The target was the FMN-dependent NADPH-azoreductase from Bacilli.

Target sequence: MNIVLLSGSTVGSKTKIAMDYLKSDLEAMNEGHNIELLDLRDLELEFSEGKNYLDTTGDVYTLTTALMQADVIFIGFPIFQASIPGALKNVFDLLPVNAFRDKIVGIVTTAGSSKHYLIPEMHLKPILSYMKAHTMQTYVFIEERDFSNQQIVNDDIIFRLNDLAQSTMRTAKIQQQLIAEENDKYDF

Starting minibinder sequence: RNYSPGDSIDDLADFLRQALFDGDVDDQEDAASELIARGPSGVQAARQAFRDMSSADIARRRAQ

In silico complex, binder last:
């Protein structure tokens, strides 16, 4: 399967650190998946101009093509202004409306306060559902106090990241089996 | 677990939707495996249950 990890912030390091833990958990499964991490800090993205993603170039083409080809997507993002980052919203604006159909999506969120725990539910999941994603019910919510010296220092968060990786991939394998079975019955 | 071998395809699909809603991966695997064993109609019902989760996720959030 093709797995994309999207680090959905243009500033700071904590989202990327969390996504690096998740990437390591996926690699440790040793199941032969193609695993790619894309960090918005490293990409130059213009605002959407309404183009089909196949007609774009540069980092927009790279990002959108990787997301369209993915079977599994993990989205990491910090809370900015009680919502998702504007740069992350622009990623969705660069994609077609059904971009996440038949894809399994896992969510990781970093925040300064537990008061923002429901932002992924209220601000991100509606977008993903509109775009036809199957989004994992449970997401990992990480507070700034869970980090120290560029590491996650809360063992419960480390466990939850591993559990997200494991449960998301188990759901994705079921979905791939169903897709394979349907394709064998194409002429029915 | 939360289904029986005598359950209809529609009942198994409802169990799968509930397992997807609850995040219960073991129940998802059990229900999906039984649906696949029921043949093409079971496979189609399981795929529709996965697609229903995007719509049901919105409805679940609105009900809170």
């Amino acid at each position: 399967m093709n797995i994309v990890l999207l680090s959905g912030s243009t500033v700071g390091s904590k989202t990327k650190i969390a996504m690096d833990y998740l990437k390591s958990d996926l690699e440790a499964m040793n199941e032969g998946h193609n695993i790619e991490l894309l960090d918005l800090r490293d990409l130059e993205l213009e605002f959407s101009e309404g183009k089909n993603y196949l007609d774009t170039t540069g980092d927009v083409y790279t990002l959108t093509t990787a997301l369209m080809q993915a079977d599994v997507i993990f989205i990491g993002f910090p809370i900015f202004q009680a919502s998702i980052p504007g740069a992350l919203k622009n990623v969705f604006d660069l994609l077609p409306v059904n971009a996440f159909r038949d894809k399994i999506v896992g969510i990781v969120t970093t925040a300064g306060s537990s008061k923002h725990y429901l932002i992924p539910e209220m601000h991100l999941k509606p977008i993903l559902s509109y775009m036809k994603a199957h989004t994992m019910q449970t997401y990992v919510f990480i507070e700034e106090r869970d980090f120290s010296n560029q590491q996650i220092v809360n063992d419960d968060i480390i466990f939850r990241l591993n559990d997200l990786a494991q449960s998301t991939m188990r759901t994705a394998k079921i979905q791939q089996q169903l897709i394979a079975e349907e394709n064998d019955k194409y002429d029915f | 677990r939360n289904y029986s071998p005598g359950d209809s395809i529609d009942d198994l699909a409802d169990f799968l939707r509930q397992a997807l809603f609850d995040g219960d991966v073991d129940d998802q695997e059990d229900a999906a495996s039984e649906l696949i064993a029921r043949g093409p109609s079971g496979v189609q019902a399981a795929r529709q249950a996965f697609r229903d989760m995007s719509s049901a996720d919105i409805a679940r959030r609105r009900a809170q």

All structures and binding outcomes described here were computed by a model, and none was measured.

The first candidate, D22S+V43I+M53Q, was predicted to impair binding severely. In the starting design, Val43 on binder helix 3 lay against the target's Glu181 and Glu182, while binder Asp22 and Met53 only grazed target Gln137 and His134, respectively. With the substitutions, the model could not place the binder reliably. The larger isoleucine may have crowded the target helix, but no single change could be blamed.

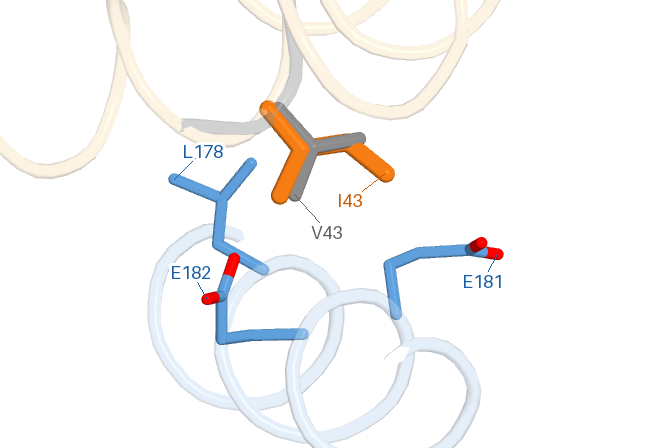
Close-up of V43I, with the old side chain in gray, the new one in orange, and target residues Leu178, Glu181 and Glu182 in blue. Here and below, any dashes link polar atoms that lie close in one sampled model; some don't hold up in repeat predictions, and the text doesn't count them.

L12I underperformed badly in silico. Leu12, on binder helix 1, had no lasting contact with the target, so the contacts did not explain why the binding mode became uncertain. Isoleucine branches next to the backbone and suits helices less well than leucine, so it may have disturbed the binder's own fold.

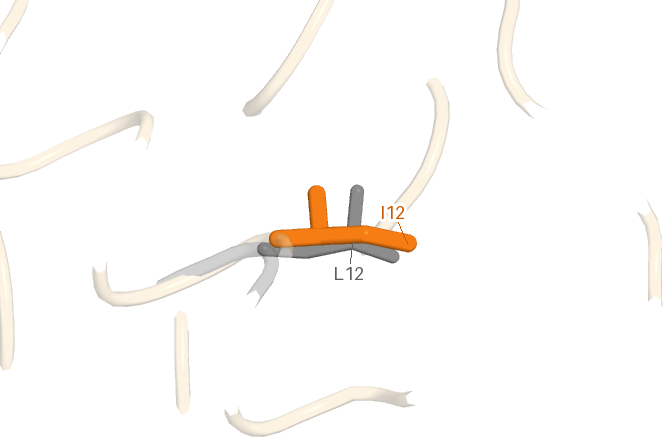
Close-up of L12I, with no target residue near enough to be drawn.

R60A was disfavored by the calculation. Arg60, on binder helix 4, had no steady partner on the target, yet the alanine variant could not be positioned with confidence. No lost contact accounted for this, and the starting design remained the parent sequence.

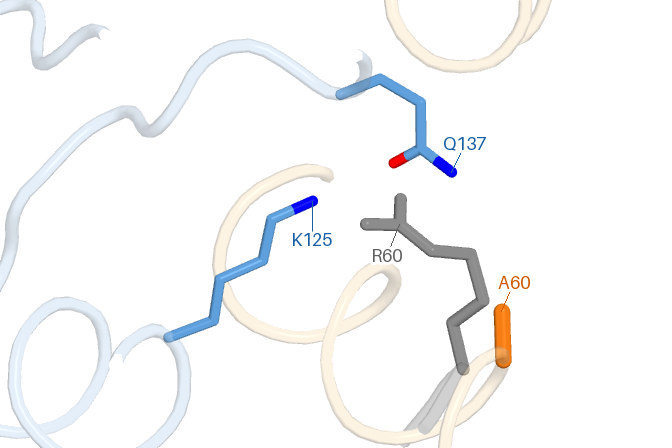
Close-up of R60A with target residues Lys125 and Gln137.

N2E+Q44R was predicted to improve binding. Neither position 2, in the binder's opening loop, nor position 44, on helix 3, touched the target consistently before or after the change. An arginine near the acidic stretch around target Glu182 might have offered some electrostatic attraction, but the substitutions were not tested separately. Both were carried forward in the new parent sequence.

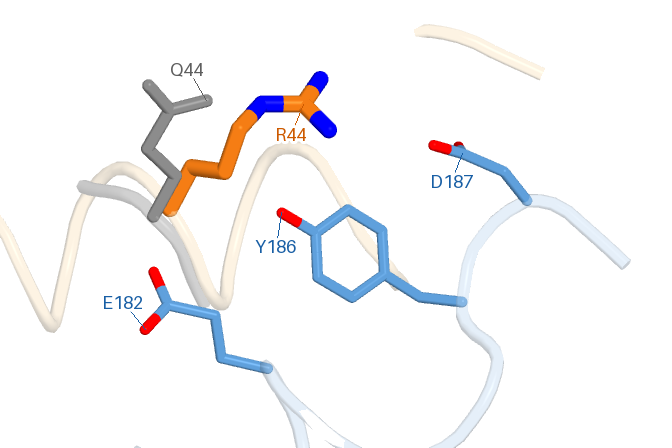
Close-up of Q44R with target residues Glu182, Tyr186 and Asp187.

With Q28E, the design was far less likely to bind, by the model. Gln28 on binder helix 2 had formed a hydrogen bond with target Thr171, and the glutamate variant found no dependable placement. Glutamate has nearly the same shape as glutamine, but its charged side chain cannot donate a hydrogen bond and is costly to shield from water. Either difference could have mattered.

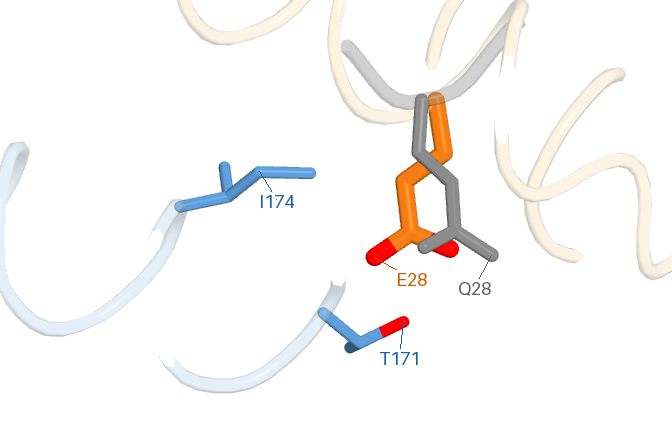
Close-up of Q28E with target residues Thr171 and Ile174.

L20Y+F21Y was predicted to destabilize the complex greatly. On binder helix 1, Leu20 had rested against target His134 and Phe21 had brushed target Gln137. The double tyrosine variant had no well-defined binding mode. Its new hydroxyl groups may have lacked hydrogen-bond partners, although the responsible position could not be identified.

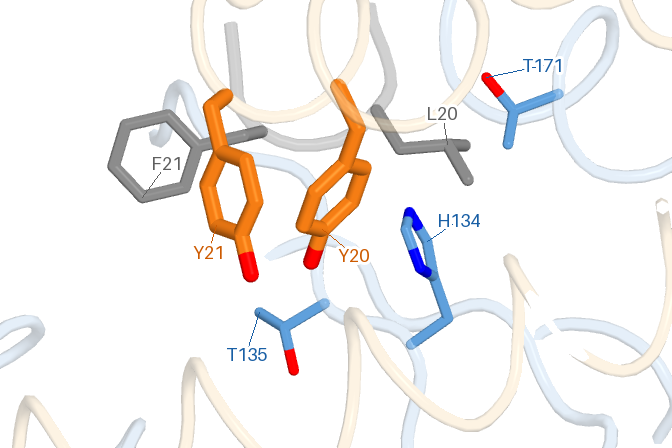
Close-up of L20Y+F21Y with target residues His134, Thr135 and Thr171.

The calculation strongly disfavored R44A+R51D+S54Q, all on binder helix 3. In the parent sequence, Arg51 formed a salt bridge with target Asp102, while Ser54 hydrogen-bonded to the backbone of target Lys132 and fitted against Ala133 and His134. Arg44 had no regular partner. The candidate could not be placed reliably. Putting aspartate opposite Asp102 plausibly turned attraction into repulsion, though the bulkier glutamine or the loss of Arg44 could also have contributed.

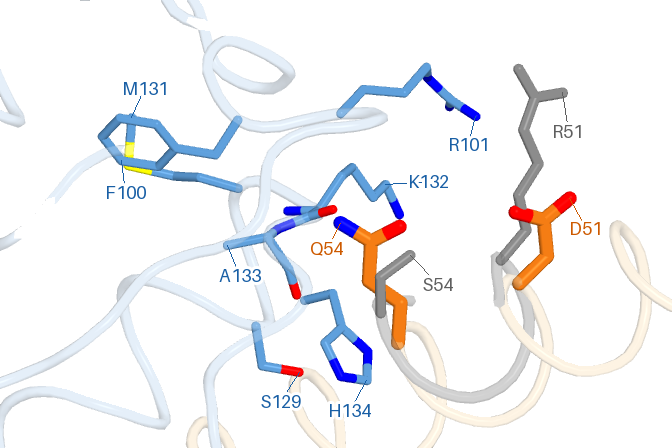
Close-up of R51D+S54Q with target residues including Arg101, Ser129, Lys132, Ala133 and His134.

A56P outperformed the parent sequence in silico. In the loop between binder helices 3 and 4, Ala56 had only skimmed target Ser129, whereas proline sat against it. The proline ring also restricts the backbone, so it may have steadied the loop while filling out the contact. This substitution joined N2E and Q44R in the parent sequence.

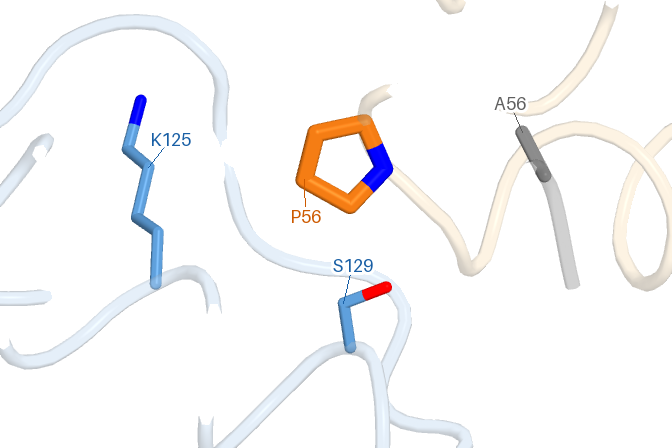
Close-up of A56P with target residues Lys125 and Ser129.

R1K left predicted binding essentially unchanged. Neither arginine nor lysine at the binder's N-terminus engaged the target steadily, and the positive charge was conserved. Elsewhere, binder Ser54 came to rest against target Lys132 without evident benefit. The substitution was not kept.

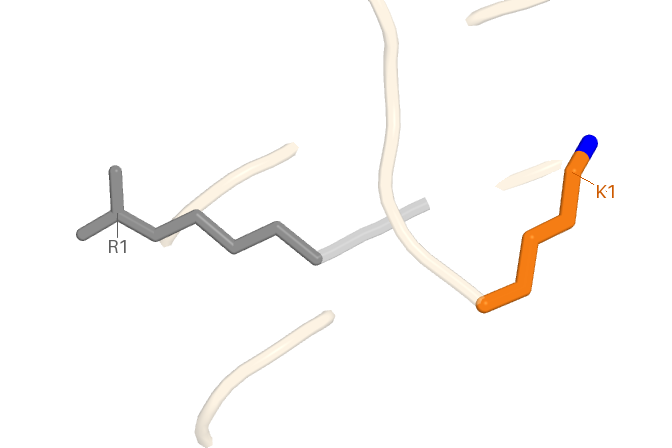
Close-up of R1K, with no target residue within drawing distance.

A46I was predicted to impair binding sharply. Ala46 on binder helix 3 had touched target Leu178, and with isoleucine the model no longer settled on an arrangement for the complex. Where a methyl group already reached the target, a larger, branched side chain probably had too little room.

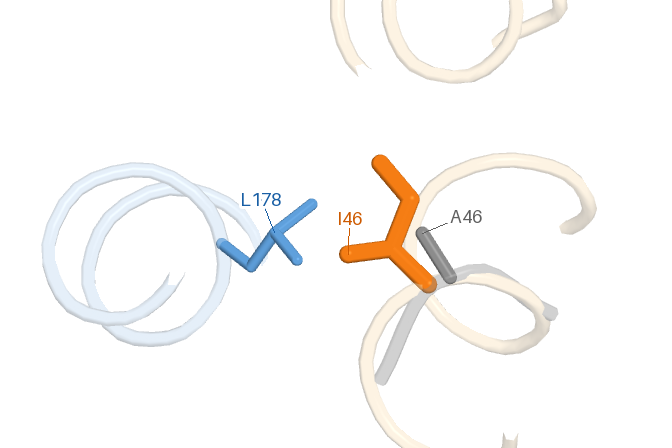
Close-up of A46I with target residue Leu178.

By the model, E29N made the design much less likely to bind. Glu29 on binder helix 2 had formed a salt bridge with target Arg170 and leaned on Ile174. The candidate adopted a different pose, in which Asn29 lay against target Met68 and Pro96 and hydrogen-bonded to the backbone of Val97. The shorter, neutral side chain could not keep the salt bridge, which had probably helped hold the binder at its original site.

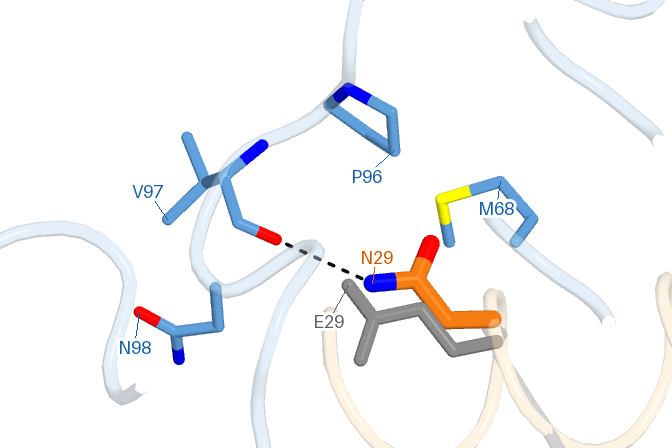
Close-up of E29N with target residues Met68, Pro96, Val97 and Asn98.

D26S+S54N performed on a par with the parent sequence in silico. On binder helix 2, the salt bridge from Asp26 to target Arg170 became a hydrogen bond from serine. Binder Ser54 had only light contacts in this parent sequence, whereas Asn54 made a backbone hydrogen bond with target Ser129, nestled against Ala133 and His134, and hydrogen-bonded to His134. The changes may have been individually neutral or may have offset each other. The candidate was set aside.

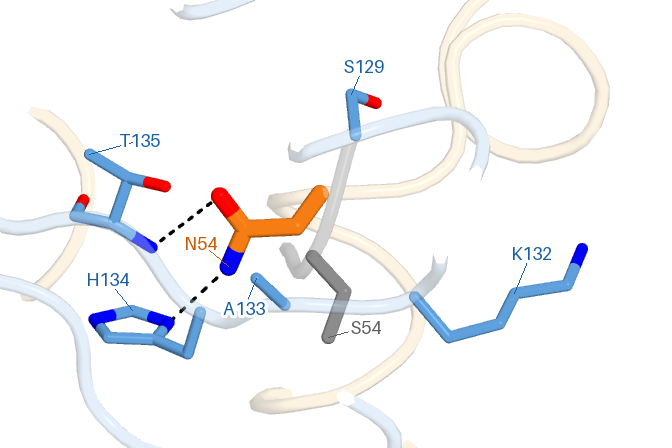
Close-up of S54N with target residues Ser129, Lys132, Ala133, His134 and Thr135.

F21K+R47L was predicted to destabilize the complex severely. Arg47 on binder helix 3 had formed salt bridges with target Asp102 and Glu182 while lying along Leu178 and Ile179. Binder Phe21 had only a glancing contact with target Gln137. No convincing binding mode remained. Leucine could offer nonpolar surface but no charge pairing, making position 47 a likely cause, although lysine at 21 might also have upset the binder's fold.

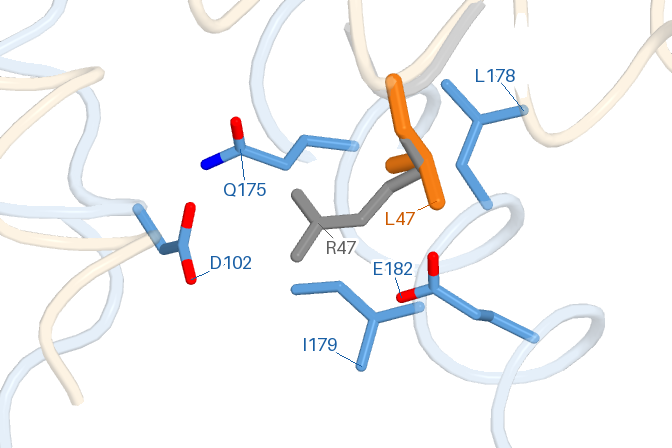
Close-up of R47L with target residues Asp102, Gln175, Leu178, Ile179 and Glu182.

R51A underperformed by a wide margin in silico. Binder Arg51 had paired with target Asp102 while sitting close to the like-charged target Arg101. Alanine removed both the attraction and the possible repulsion, and the binder's placement became uncertain. This single substitution suggested that the salt bridge was worth more than the nearby positive charge cost, consistent with the earlier candidate containing R51D.

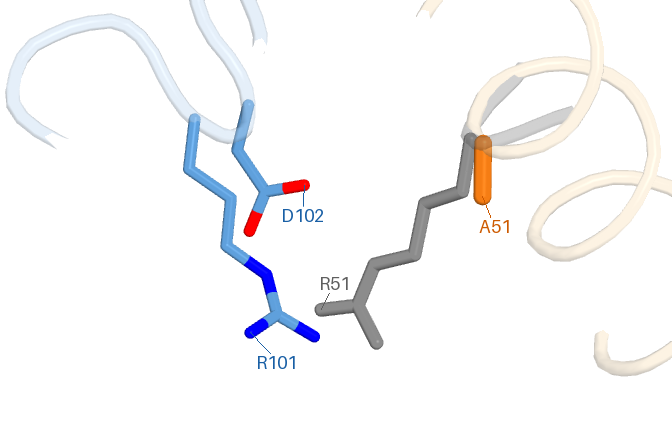
Close-up of R51A with target residues Arg101 and Asp102.

Q28M+F50Y was heavily disfavored by the calculation. Phe50 on binder helix 3 had been tucked among target Ile104, Thr171, Ile174, Gln175 and Leu178, while binder Gln28 hydrogen-bonded to Thr171. The candidate had no reliable position on the target. Tyrosine may have pushed a hydroxyl into a largely nonpolar pocket, and methionine, like glutamate before it, lacked the glutamine amide. Their effects could not be separated.

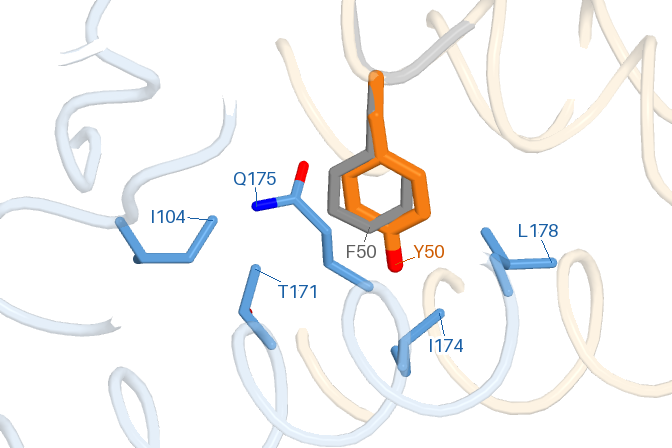
Close-up of F50Y with target residues Ile104, Thr171, Ile174, Gln175 and Leu178.

L20F+D26S+A46G was predicted to stabilize the complex. Binder Phe20 kept leucine's contact with target His134, now through an aromatic ring, and Ser26 again replaced the salt bridge to target Arg170 with a hydrogen bond. Gly46 scarcely reached target Leu178, but binder Val43 now met that residue, and binder Phe50 gained packing and a backbone hydrogen bond with His134. Removing the methyl group at 46 may have let helix 3 settle more snugly, and phenylalanine may have suited the flat histidine ring. No substitution could be credited alone, and all three were carried forward.

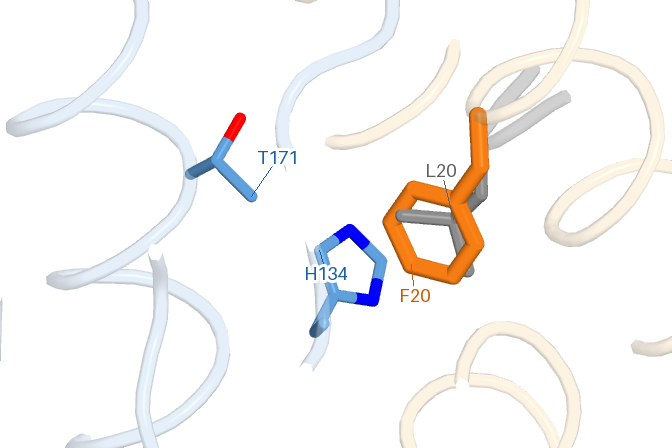
Close-up of L20F with target residues His134 and Thr171.

That candidate was the best overall. It carried N2E+L20F+D26S+Q44R+A46G+A56P, had a confidently predicted interface, and was far more likely to bind than the starting design, by the model.

Final sequence: REYSPGDSIDDLADFLRQAFFDGDVSDQEDAASELIARGPSGVRAGRQAFRDMSSPDIARRRAQ

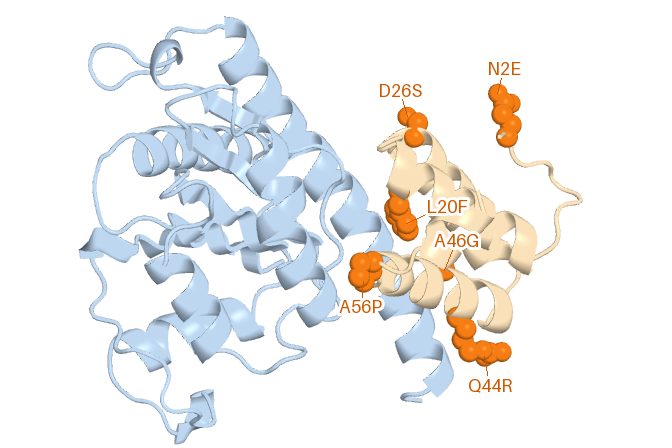
The whole final complex, with the target in pale blue, the binder in pale orange, and side chains that differ from the start as orange spheres.

The predictions favored a binder that covered the target helix from Ser167 to Tyr186 with a nonpolar center and matched charges around it. Binder Phe50 filled the pocket beside target Ile104, Ile174 and Leu178, while binder Val25, Ile36, Pro40 and Val43 added nonpolar packing along that helix. Binder Phe20 and Met53 covered target His134. Position 46 appeared to need a very small residue, alanine or glycine.

Around that center, the model favored arginines at binder positions 47 and 51 facing target Asp102, with Arg47 also reaching Glu182. It preferred glutamate at 29 for target Arg170 and neutral glutamine at 28 for target Thr171. Position 26 accepted aspartate or serine, and a small polar residue suited position 54. Binder Arg44 hydrogen-bonded to target Tyr186 in the final complex, and proline was favored in the loop at 56.

The calculations argued against removing the charge at 29 or 51, adding a negative charge at 28, or placing a bulky residue at 46. Leucine at 47 and tyrosine at 20, 21 or 50 were also suspect, though they were tested only in combinations. Even positions without steady target contacts were not always free to vary, since substitutions at binder Leu12 and Arg60 were both predicted to impair binding.